The binder covers a patch near the C-terminal end of the FAD assembly factor SdhE from Alphaproteobacteria. The patch consists of one face of a helix, the loop leading into it, and a lysine from an earlier helix. It mixes hydrophobic side chains with polar and positively charged ones. The binder is a 91-residue minibinder that lays its second and third helices across this surface. All the complexes described here are models, and every binding outcome is a prediction drawn from them rather than a measurement.

Target sequence: MKNNNYKQKLIKKLKYRSIYSGSKESDFILSNFAKKNLNNLSISELESYEKFLTLGDVNIWNWVSKNETTPFFEDQNYVKFILLMRNN

Starting binder: SPEYRRRLRRVRAVIDRLEREVSRIERRYERGELGREEARRRSRRALDALADLAQEAFSLVEEEGVPEAEELSDRVVAAYAETERILHLAA

Predicted complex (target, then binder):
Amino acid sequence: MKNNNYKQKLIKKLKYRSIYSGSKESDFILSNFAKKNLNNLSISELESYEKFLTLGDVNIWNWVSKNETTPFFEDQNYVKFILLMRNN
Amino acid sequence: SPEYRRRLRRVRAVIDRLEREVSRIERRYERGELGREEARRRSRRALDALADLAQEAFSLVEEEGVPEAEELSDRVVAAYAETERILHLAA
């Protein structure tokens, strides 16, 4: 059963993972996104973001920067995250 | 505010038009009425327009977060994702 306490723990975990993602380019993008957006995401969107981070910081950077064409994502939240990251 | 509502109406009008344009690209490509390069060209133009619209939709959500702004934001994201799918089909 998911609740506000679960959501707050998830937000804290994801903020930490966003700040310490591994490269300077991805650190800036991910930490900025997390600071601006995570408190406003639903639990479902937060769970999508957790899975999105497992795709790797290099891949995320290349999609956000348009260095590579984004693949088809079945989870449209990934598209939302990329678009929000580009909106910086 | 009246300006906020005007911006919402504009986003709604633009996404209505872009959703129709994206659907038309797919139909014409699948019917053989558009070649691969023309379908890709139109899809890329739609993606650029949707990206710009997303910035405005996201701003409206951030400023006030009304249900209509969130709905329109979701529609823009969905249309962007659909257009990327069409671009991949025409690759």
């Amino acid at each position: 059963m998911k609740n506000n306490n679960y959501k707050q723990k998830l937000i804290k975990k994801l903020k930490y993972r966003s700040i310490y993602s591994g490269s300077k380019e991805s650190d800036f993008i991910l930490s900025n996104f997390a600071k601006k957006n995570l408190n406003n995401l639903s639990i479902s969107e937060l769970e999508s973001y957790e899975k999105f981070l497992t795709l790797g910081d290099v891949n995320i950077w290349n999609w956000v920067s348009k260095n590579e064409t984004t693949p088809f994502f079945e989870d449209q939240n990934y598209v939302k995250f990329i678009l929000l990251m580009r909106n910086n | 505010s009246p300006e906020y509502r005007r911006r919402l109406r504009r986003v709604r009008a633009v996404i209505d038009r872009l959703e129709r344009e994206v659907s038309r690209i797919e139909r014409r490509y699948e019917r053989g009425e558009l070649g691969r390069e023309e379908a890709r060209r139109r899809s890329r133009r739609a993606l650029d327009a949707l990206a710009d619209l997303a910035q405005e939709a996201f701003s409206l959500v951030e400023e006030e977060g009304v249900p209509e702004a969130e709905e329109l934001s979701d529609r823009v994201v969905a249309a962007y994702a659909e257009t990327e799918r069409i671009l991949h089909l025409a690759a």

Each mutant is built on the reference, meaning the best design so far, and is compared with it. Replacements are always in the binder, and the starting design is the first reference.

The first mutant has glutamine in place of Tyr80, a third-helix residue that rests against the target's Val79 and Leu83 and hydrogen-bonds to its Arg86. The prediction places it far below the reference. No reliable bound arrangement emerges, so its contacts cannot be read. Glutamine can form hydrogen bonds, but it probably cannot stand in for a broad ring lying on two hydrophobic side chains.

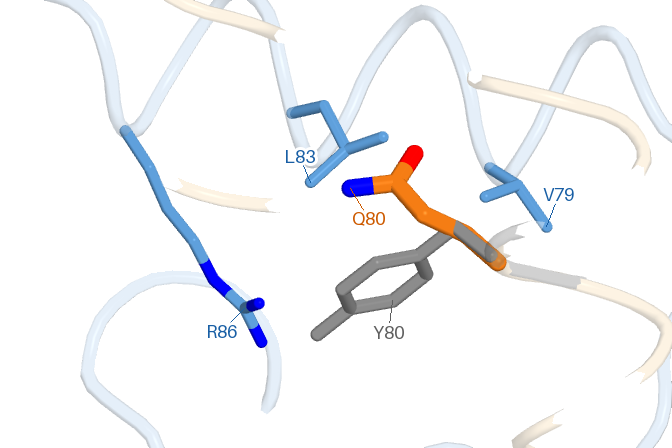
Glutamine in place of Tyr80, overlaid on the reference pose near the target's Val79, Leu83 and Arg86, with the old side chain gray, the new one orange and target residues blue. Each close-up shows one of several predicted models, with close polar atoms joined by dashes; the discussion ignores those that don't recur across predictions.

The next mutant combines serine in place of Glu84 with threonine in place of Arg85, both on the third helix. Glu84 only grazes the target's Thr70 and Val79, while Arg85 lies against its Phe72. The result is a large loss of predicted affinity. Ser84 still grazes Thr70 and Thr85 still meets Phe72. The binder's Leu87 settles against the target's Thr69, but its His88 loses a hydrogen bond to the backbone of Thr70. Two shorter side chains may seat the helix differently against the loop, though their effects cannot be separated.

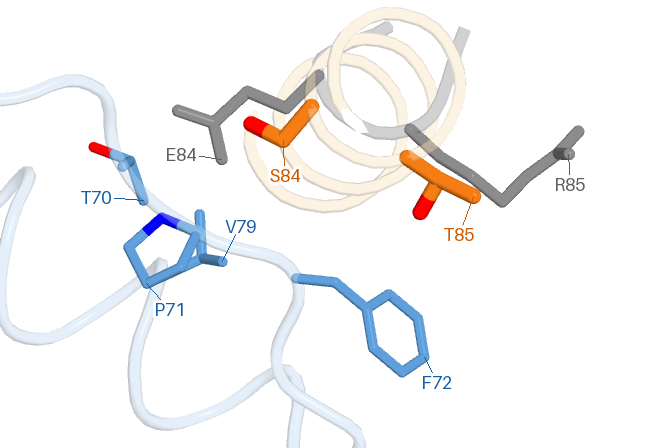
Serine in place of Glu84 and threonine in place of Arg85, with the target's Thr70, Pro71, Phe72 and Val79.

Glutamine in place of Arg10 comes together with serine in place of Glu62. Arg10, on the first helix, has no lasting contact with the target, and Glu62, on the second, forms a salt bridge with the target's Lys36. The expected effect on affinity is about nil, and the reference stays. Neither new residue keeps a contact with the target. The lost salt bridge apparently contributes little, as is common for charge pairs exposed to water.

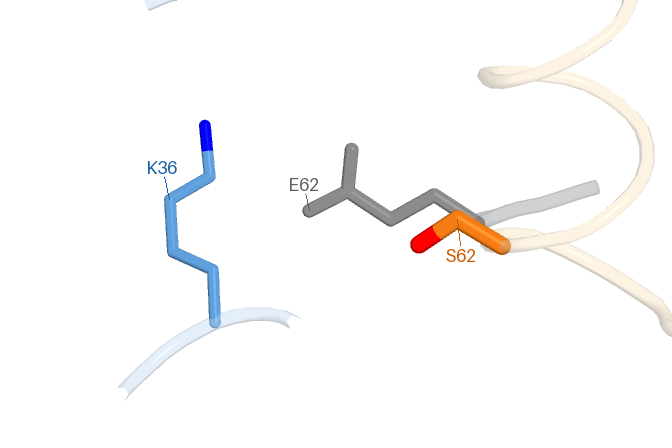
Serine in place of Glu62, with the target's Lys36.

Another mutant has leucine in place of Phe58 and methionine in place of Tyr80. Phe58, on the second helix, sits against the target's Leu83, Leu84 and Asn87, and Tyr80 contacts its Val79, Leu83 and Arg86. With both replacements, the complex is predicted to be far less stable. The model cannot place this binder with confidence. Both new side chains are hydrophobic, which suggests that ring shape or size matters in at least one of the two positions.

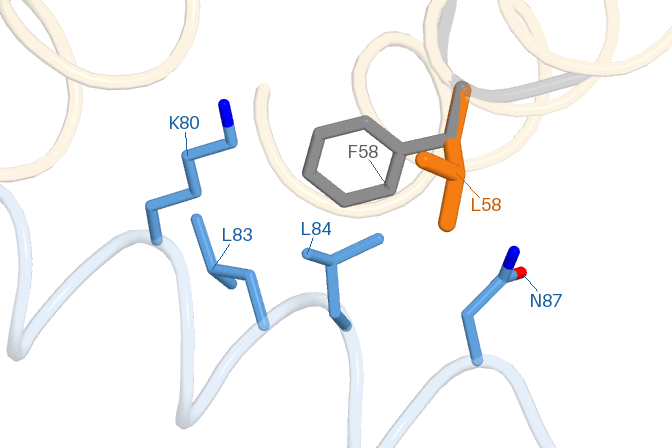
Leucine in place of Phe58, overlaid on the reference pose near the target's Lys80, Leu83, Leu84 and Asn87.

Aspartate in place of Ala51 changes a second-helix residue that makes no regular contact with the target. This replacement improves predicted affinity, and the mutant becomes the reference. Asp51 forms salt bridges with the target's Lys66 and Arg86, and the binder's Gln55 gains a hydrogen bond to the backbone of the target's Asn87. The likely reason is that one carboxylate now pairs with two positive groups that alanine could not engage.

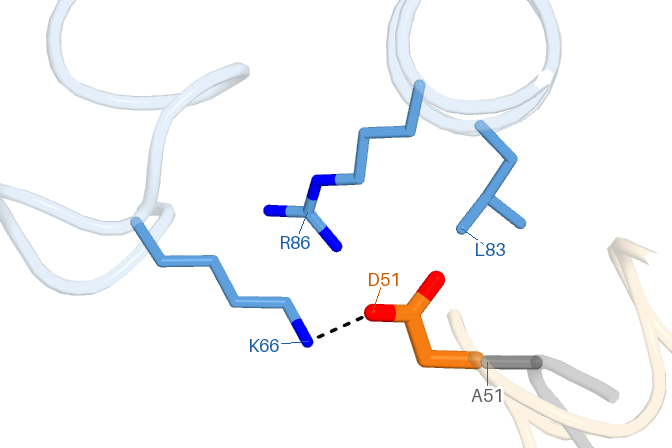
Aspartate in place of Ala51, with the target's Lys66, Leu83 and Arg86.

Tryptophan in place of Asp51 alters the residue that now bridges the target's Lys66 and Arg86. The modelled mutant ranks far below the reference. Trp51 lies against the target's Leu83 and Arg86, and the binder's His88 gains a hydrogen bond to the backbone of the target's Phe72. Both salt bridges disappear, however, along with the bond from Gln55 to the target backbone. The added packing seems a poor substitute for charge pairing.

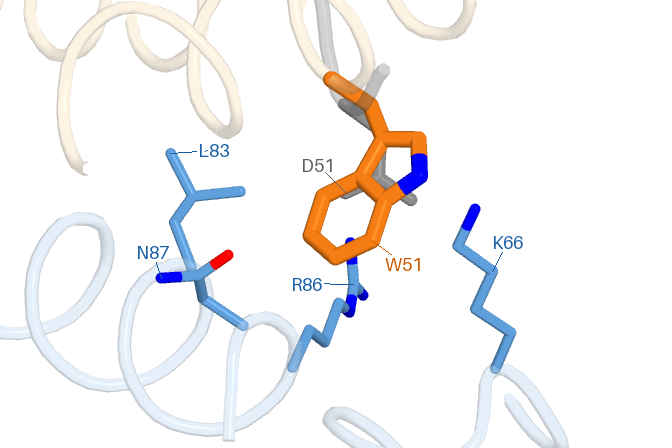
Tryptophan in place of Asp51, with the target's Lys66, Leu83, Arg86 and Asn87.

Tryptophan in place of Val77 enlarges a third-helix residue that nestles against the target's Val79 and Lys80. Predicted affinity falls steeply. The model finds no dependable way to dock the mutant. A plausible explanation is that the helices approach too closely here to admit an indole ring.

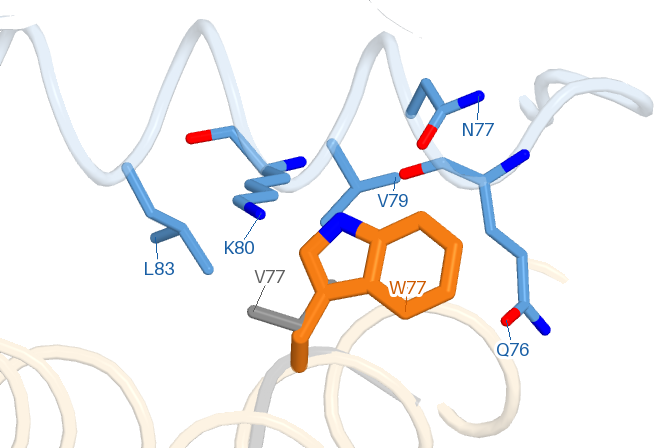
Tryptophan in place of Val77, overlaid on the reference pose near the target's Gln76, Val79, Lys80 and Leu83.

Aspartate in place of Val77 puts a charge at the same contact with the target's Val79 and Lys80. The computed effect on affinity is strongly detrimental. Again the binder has no well-defined position on the target. Aspartate is close to valine in size, so the trouble is more likely the cost of taking a carboxylate out of water and pressing it against nonpolar atoms, even with a lysine nearby.

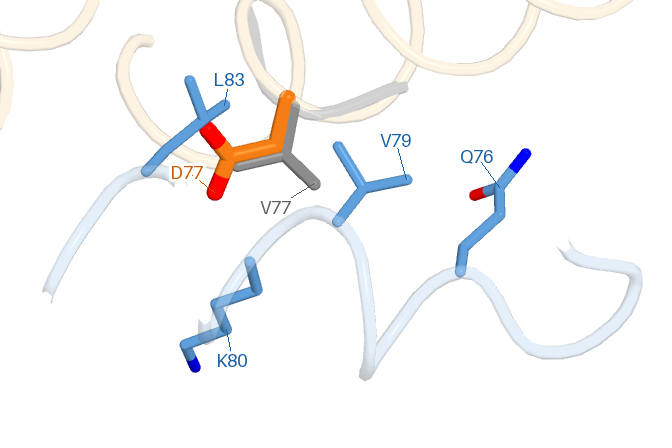
Aspartate in place of Val77, overlaid on the reference pose near the target's Gln76, Val79, Lys80 and Leu83.

Valine in place of Leu87 shortens a residue near the end of the third helix that just brushes the target's Thr69. With this replacement, the complex should be about as stable as before in the model, and the reference is kept. Val87 no longer holds any contact with the target, as might be tolerated at the rim of an interface. The bond from Gln55 to the target backbone also goes, which suggests that it is not decisive alone.

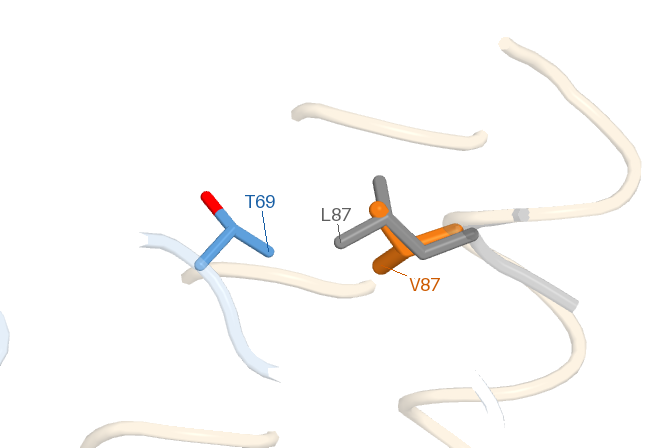
Valine in place of Leu87, with the target's Thr69.

The following mutant has tyrosine in place of both Phe58 and Ala78. Phe58 covers the target's Leu83, Leu84 and Asn87, while Ala78, on the third helix, hardly reaches its Gln76. The pair leaves predicted affinity roughly as it is and is not carried forward. Tyr58 keeps the same partners, and Tyr78 leans on Gln76, but the binder's Ala81 loses contact with the target's Val79. Position 58 appears to accept either ring, and the small packing changes elsewhere may cancel.

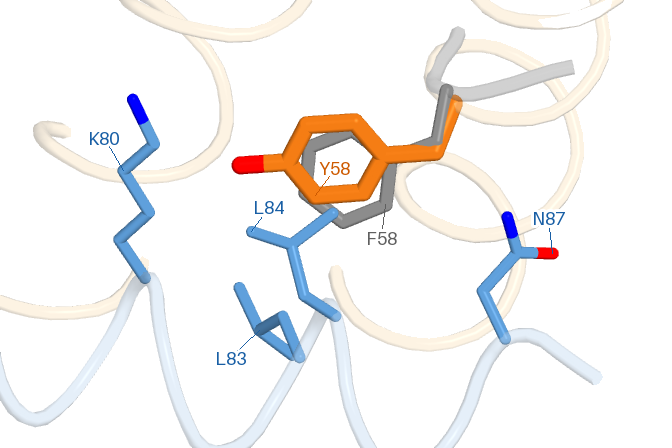
Tyrosine in place of Phe58, with the target's Lys80, Leu83, Leu84 and Asn87.

Tyrosine in place of Asp51 returns to the partner of the target's Lys66 and Arg86. The prediction puts this mutant a long way below the reference. Tyr51 rests on the target's Leu83 and Arg86 and hydrogen-bonds to the Arg86 backbone, while the salt bridges and the backbone bond made by Gln55 are lost. As with tryptophan, a large neutral side chain seems unable to make up for the missing charge.

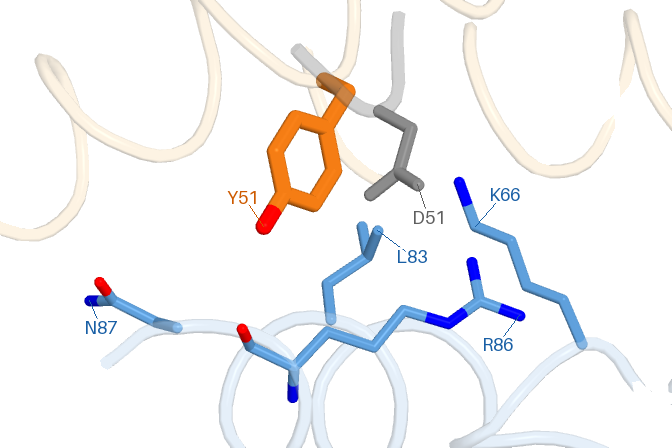
Tyrosine in place of Asp51, with the target's Lys66, Leu83, Arg86 and Asn87.

Aspartate in place of Glu62 trims one methylene from the residue paired with the target's Lys36. Predicted affinity is about at parity, so the reference keeps its glutamate. Asp62 still forms the salt bridge, presumably because the flexible lysine can adjust. Taken with the earlier serine mutant, this points to a permissive position.

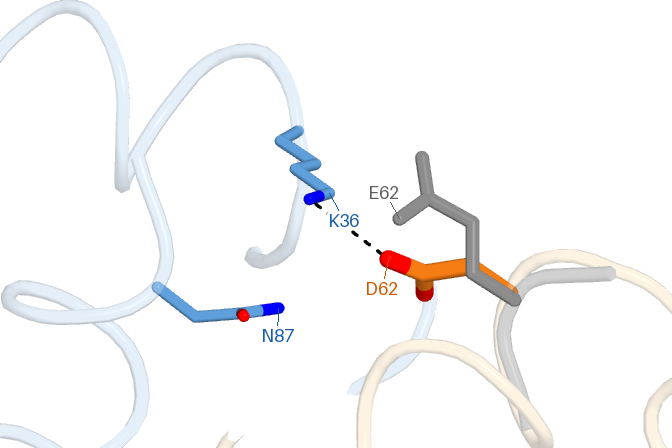
Aspartate in place of Glu62, with the target's Lys36 and Asn87.

Alanine in place of Asp51 is paired with glutamate in place of Gln55, one turn along the second helix. Asp51 bridges the target's Lys66 and Arg86, and Gln55 both lies against its Asn87 and bonds to that residue's backbone. The expected effect on affinity is detrimental. Ala51 loses its hold on the target, and Glu55 only skims Asn87. Undoing the earlier gain at position 51 could explain the decline, so the share due to Glu55 is unknown. An acid at 55 evidently does not take over the salt bridges.

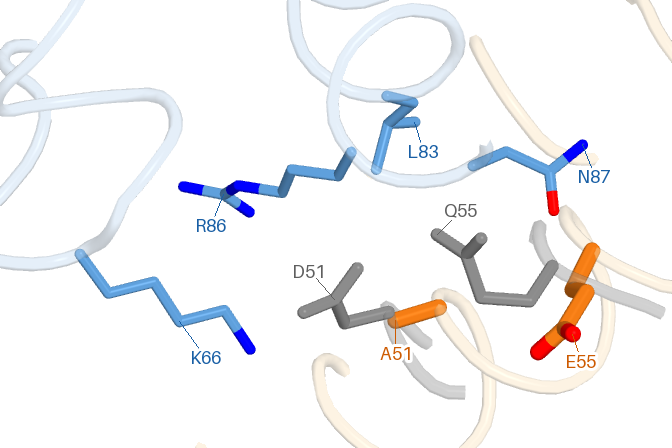
Alanine in place of Asp51 and glutamate in place of Gln55, with the target's Lys66, Leu83, Arg86 and Asn87.

A further mutant has aspartate in place of Gln55 and tryptophan in place of Val77. Gln55 contacts and hydrogen-bonds to the target's Asn87, and Val77 fits against its Val79 and Lys80. Once the binder carries both, the modelled complex is much less stable. Its arrangement is too uncertain for contacts to be assigned. Trp77 alone has the same effect, so little can be concluded about Asp55.

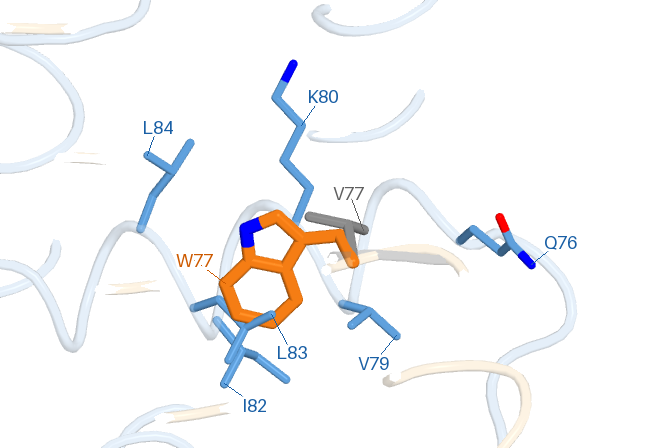
Tryptophan in place of Val77, overlaid on the reference pose near the target's Val79, Lys80, Leu83 and Leu84.

Methionine in place of Glu84 comes with lysine in place of Arg85. In the current reference, Glu84 rests on the target's Thr70 and Arg85 on its Phe72. Together the replacements improve predicted affinity, and this mutant becomes the reference. Met84 and Lys85 keep those same partners, so the contacts do not explain the gain. Methionine may suit the threonine's methyl group better than a carboxylate does, while lysine retains a long chain to lay on the ring, but neither replacement is tested alone.

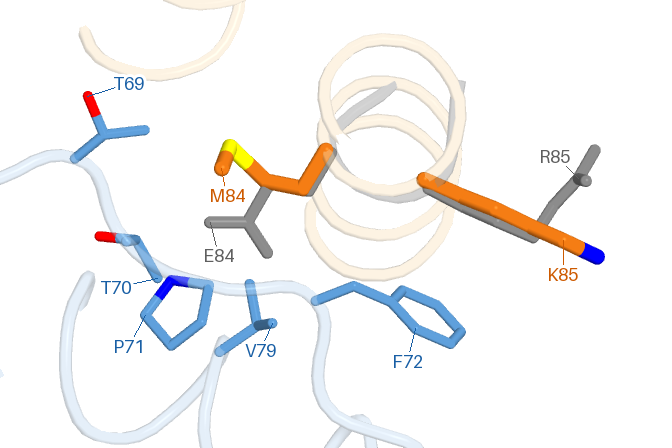
Methionine in place of Glu84 and lysine in place of Arg85, with the target's Thr69, Thr70, Pro71, Phe72 and Val79.

Alanine in place of Tyr80 removes the ring that contacts the target's Val79 and Leu83 and the hydroxyl that bonds to its Arg86. The prediction ranks the mutant below the reference. Ala80 scarcely reaches the two hydrophobic residues and cannot make the hydrogen bond, which probably accounts for the loss. The drop is milder than with glutamine, although the two are compared with different references.

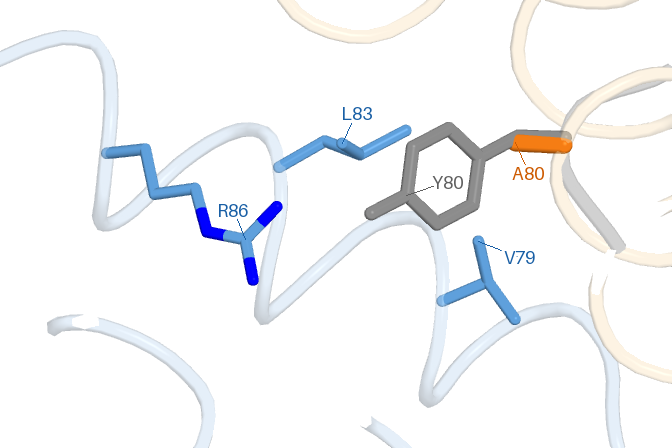
Alanine in place of Tyr80, with the target's Val79, Leu83 and Arg86.

The best design overall has aspartate in place of Ala51, methionine in place of Glu84 and lysine in place of Arg85. It is predicted to bind far better than the starting design, and its interface is modelled with confidence.

Final binder: SPEYRRRLRRVRAVIDRLEREVSRIERRYERGELGREEARRRSRRALDALDDLAQEAFSLVEEEGVPEAEELSDRVVAAYAETMKILHLAA

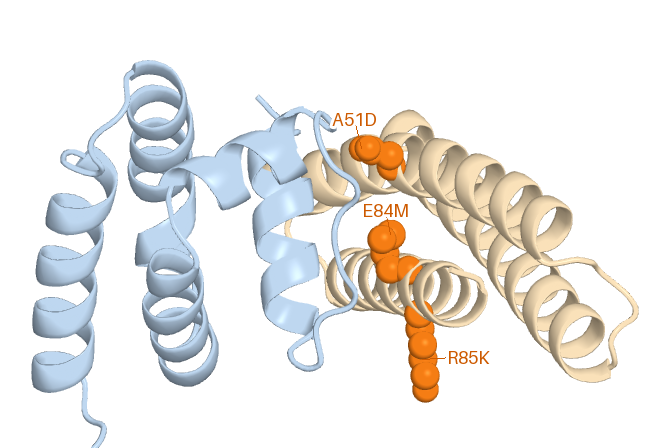
The final complex, with the target pale blue, the binder pale orange and the side chains that differ from the start as orange spheres.

The predictions favor a binder that covers the target's Val79, Leu83 and Leu84 with closely fitting nonpolar surface. That means a compact hydrophobic residue such as valine at binder position 77, and tyrosine at 80, where it also reaches the target's Arg86. An aromatic ring, phenylalanine or tyrosine, suits position 58, although that position is never changed alone. Beside this core, the predictions favor aspartate at 51 to pair with the target's Lys66 and Arg86. Glutamine remains at 55, where in the final model it bonds to the backbone of the target's Leu83 and Asn87. Against the target's Thr70 and Phe72, the preferred pair at 84 and 85 is methionine and lysine, both long and flexible.

Binder positions 10, 62, 78 and 87 appear tolerant of the replacements tried. The changes to avoid, as modelled, are great bulk or a negative charge at 77, large aromatics at 51, loss of the ring at 80, and short polar side chains at 84 and 85 together.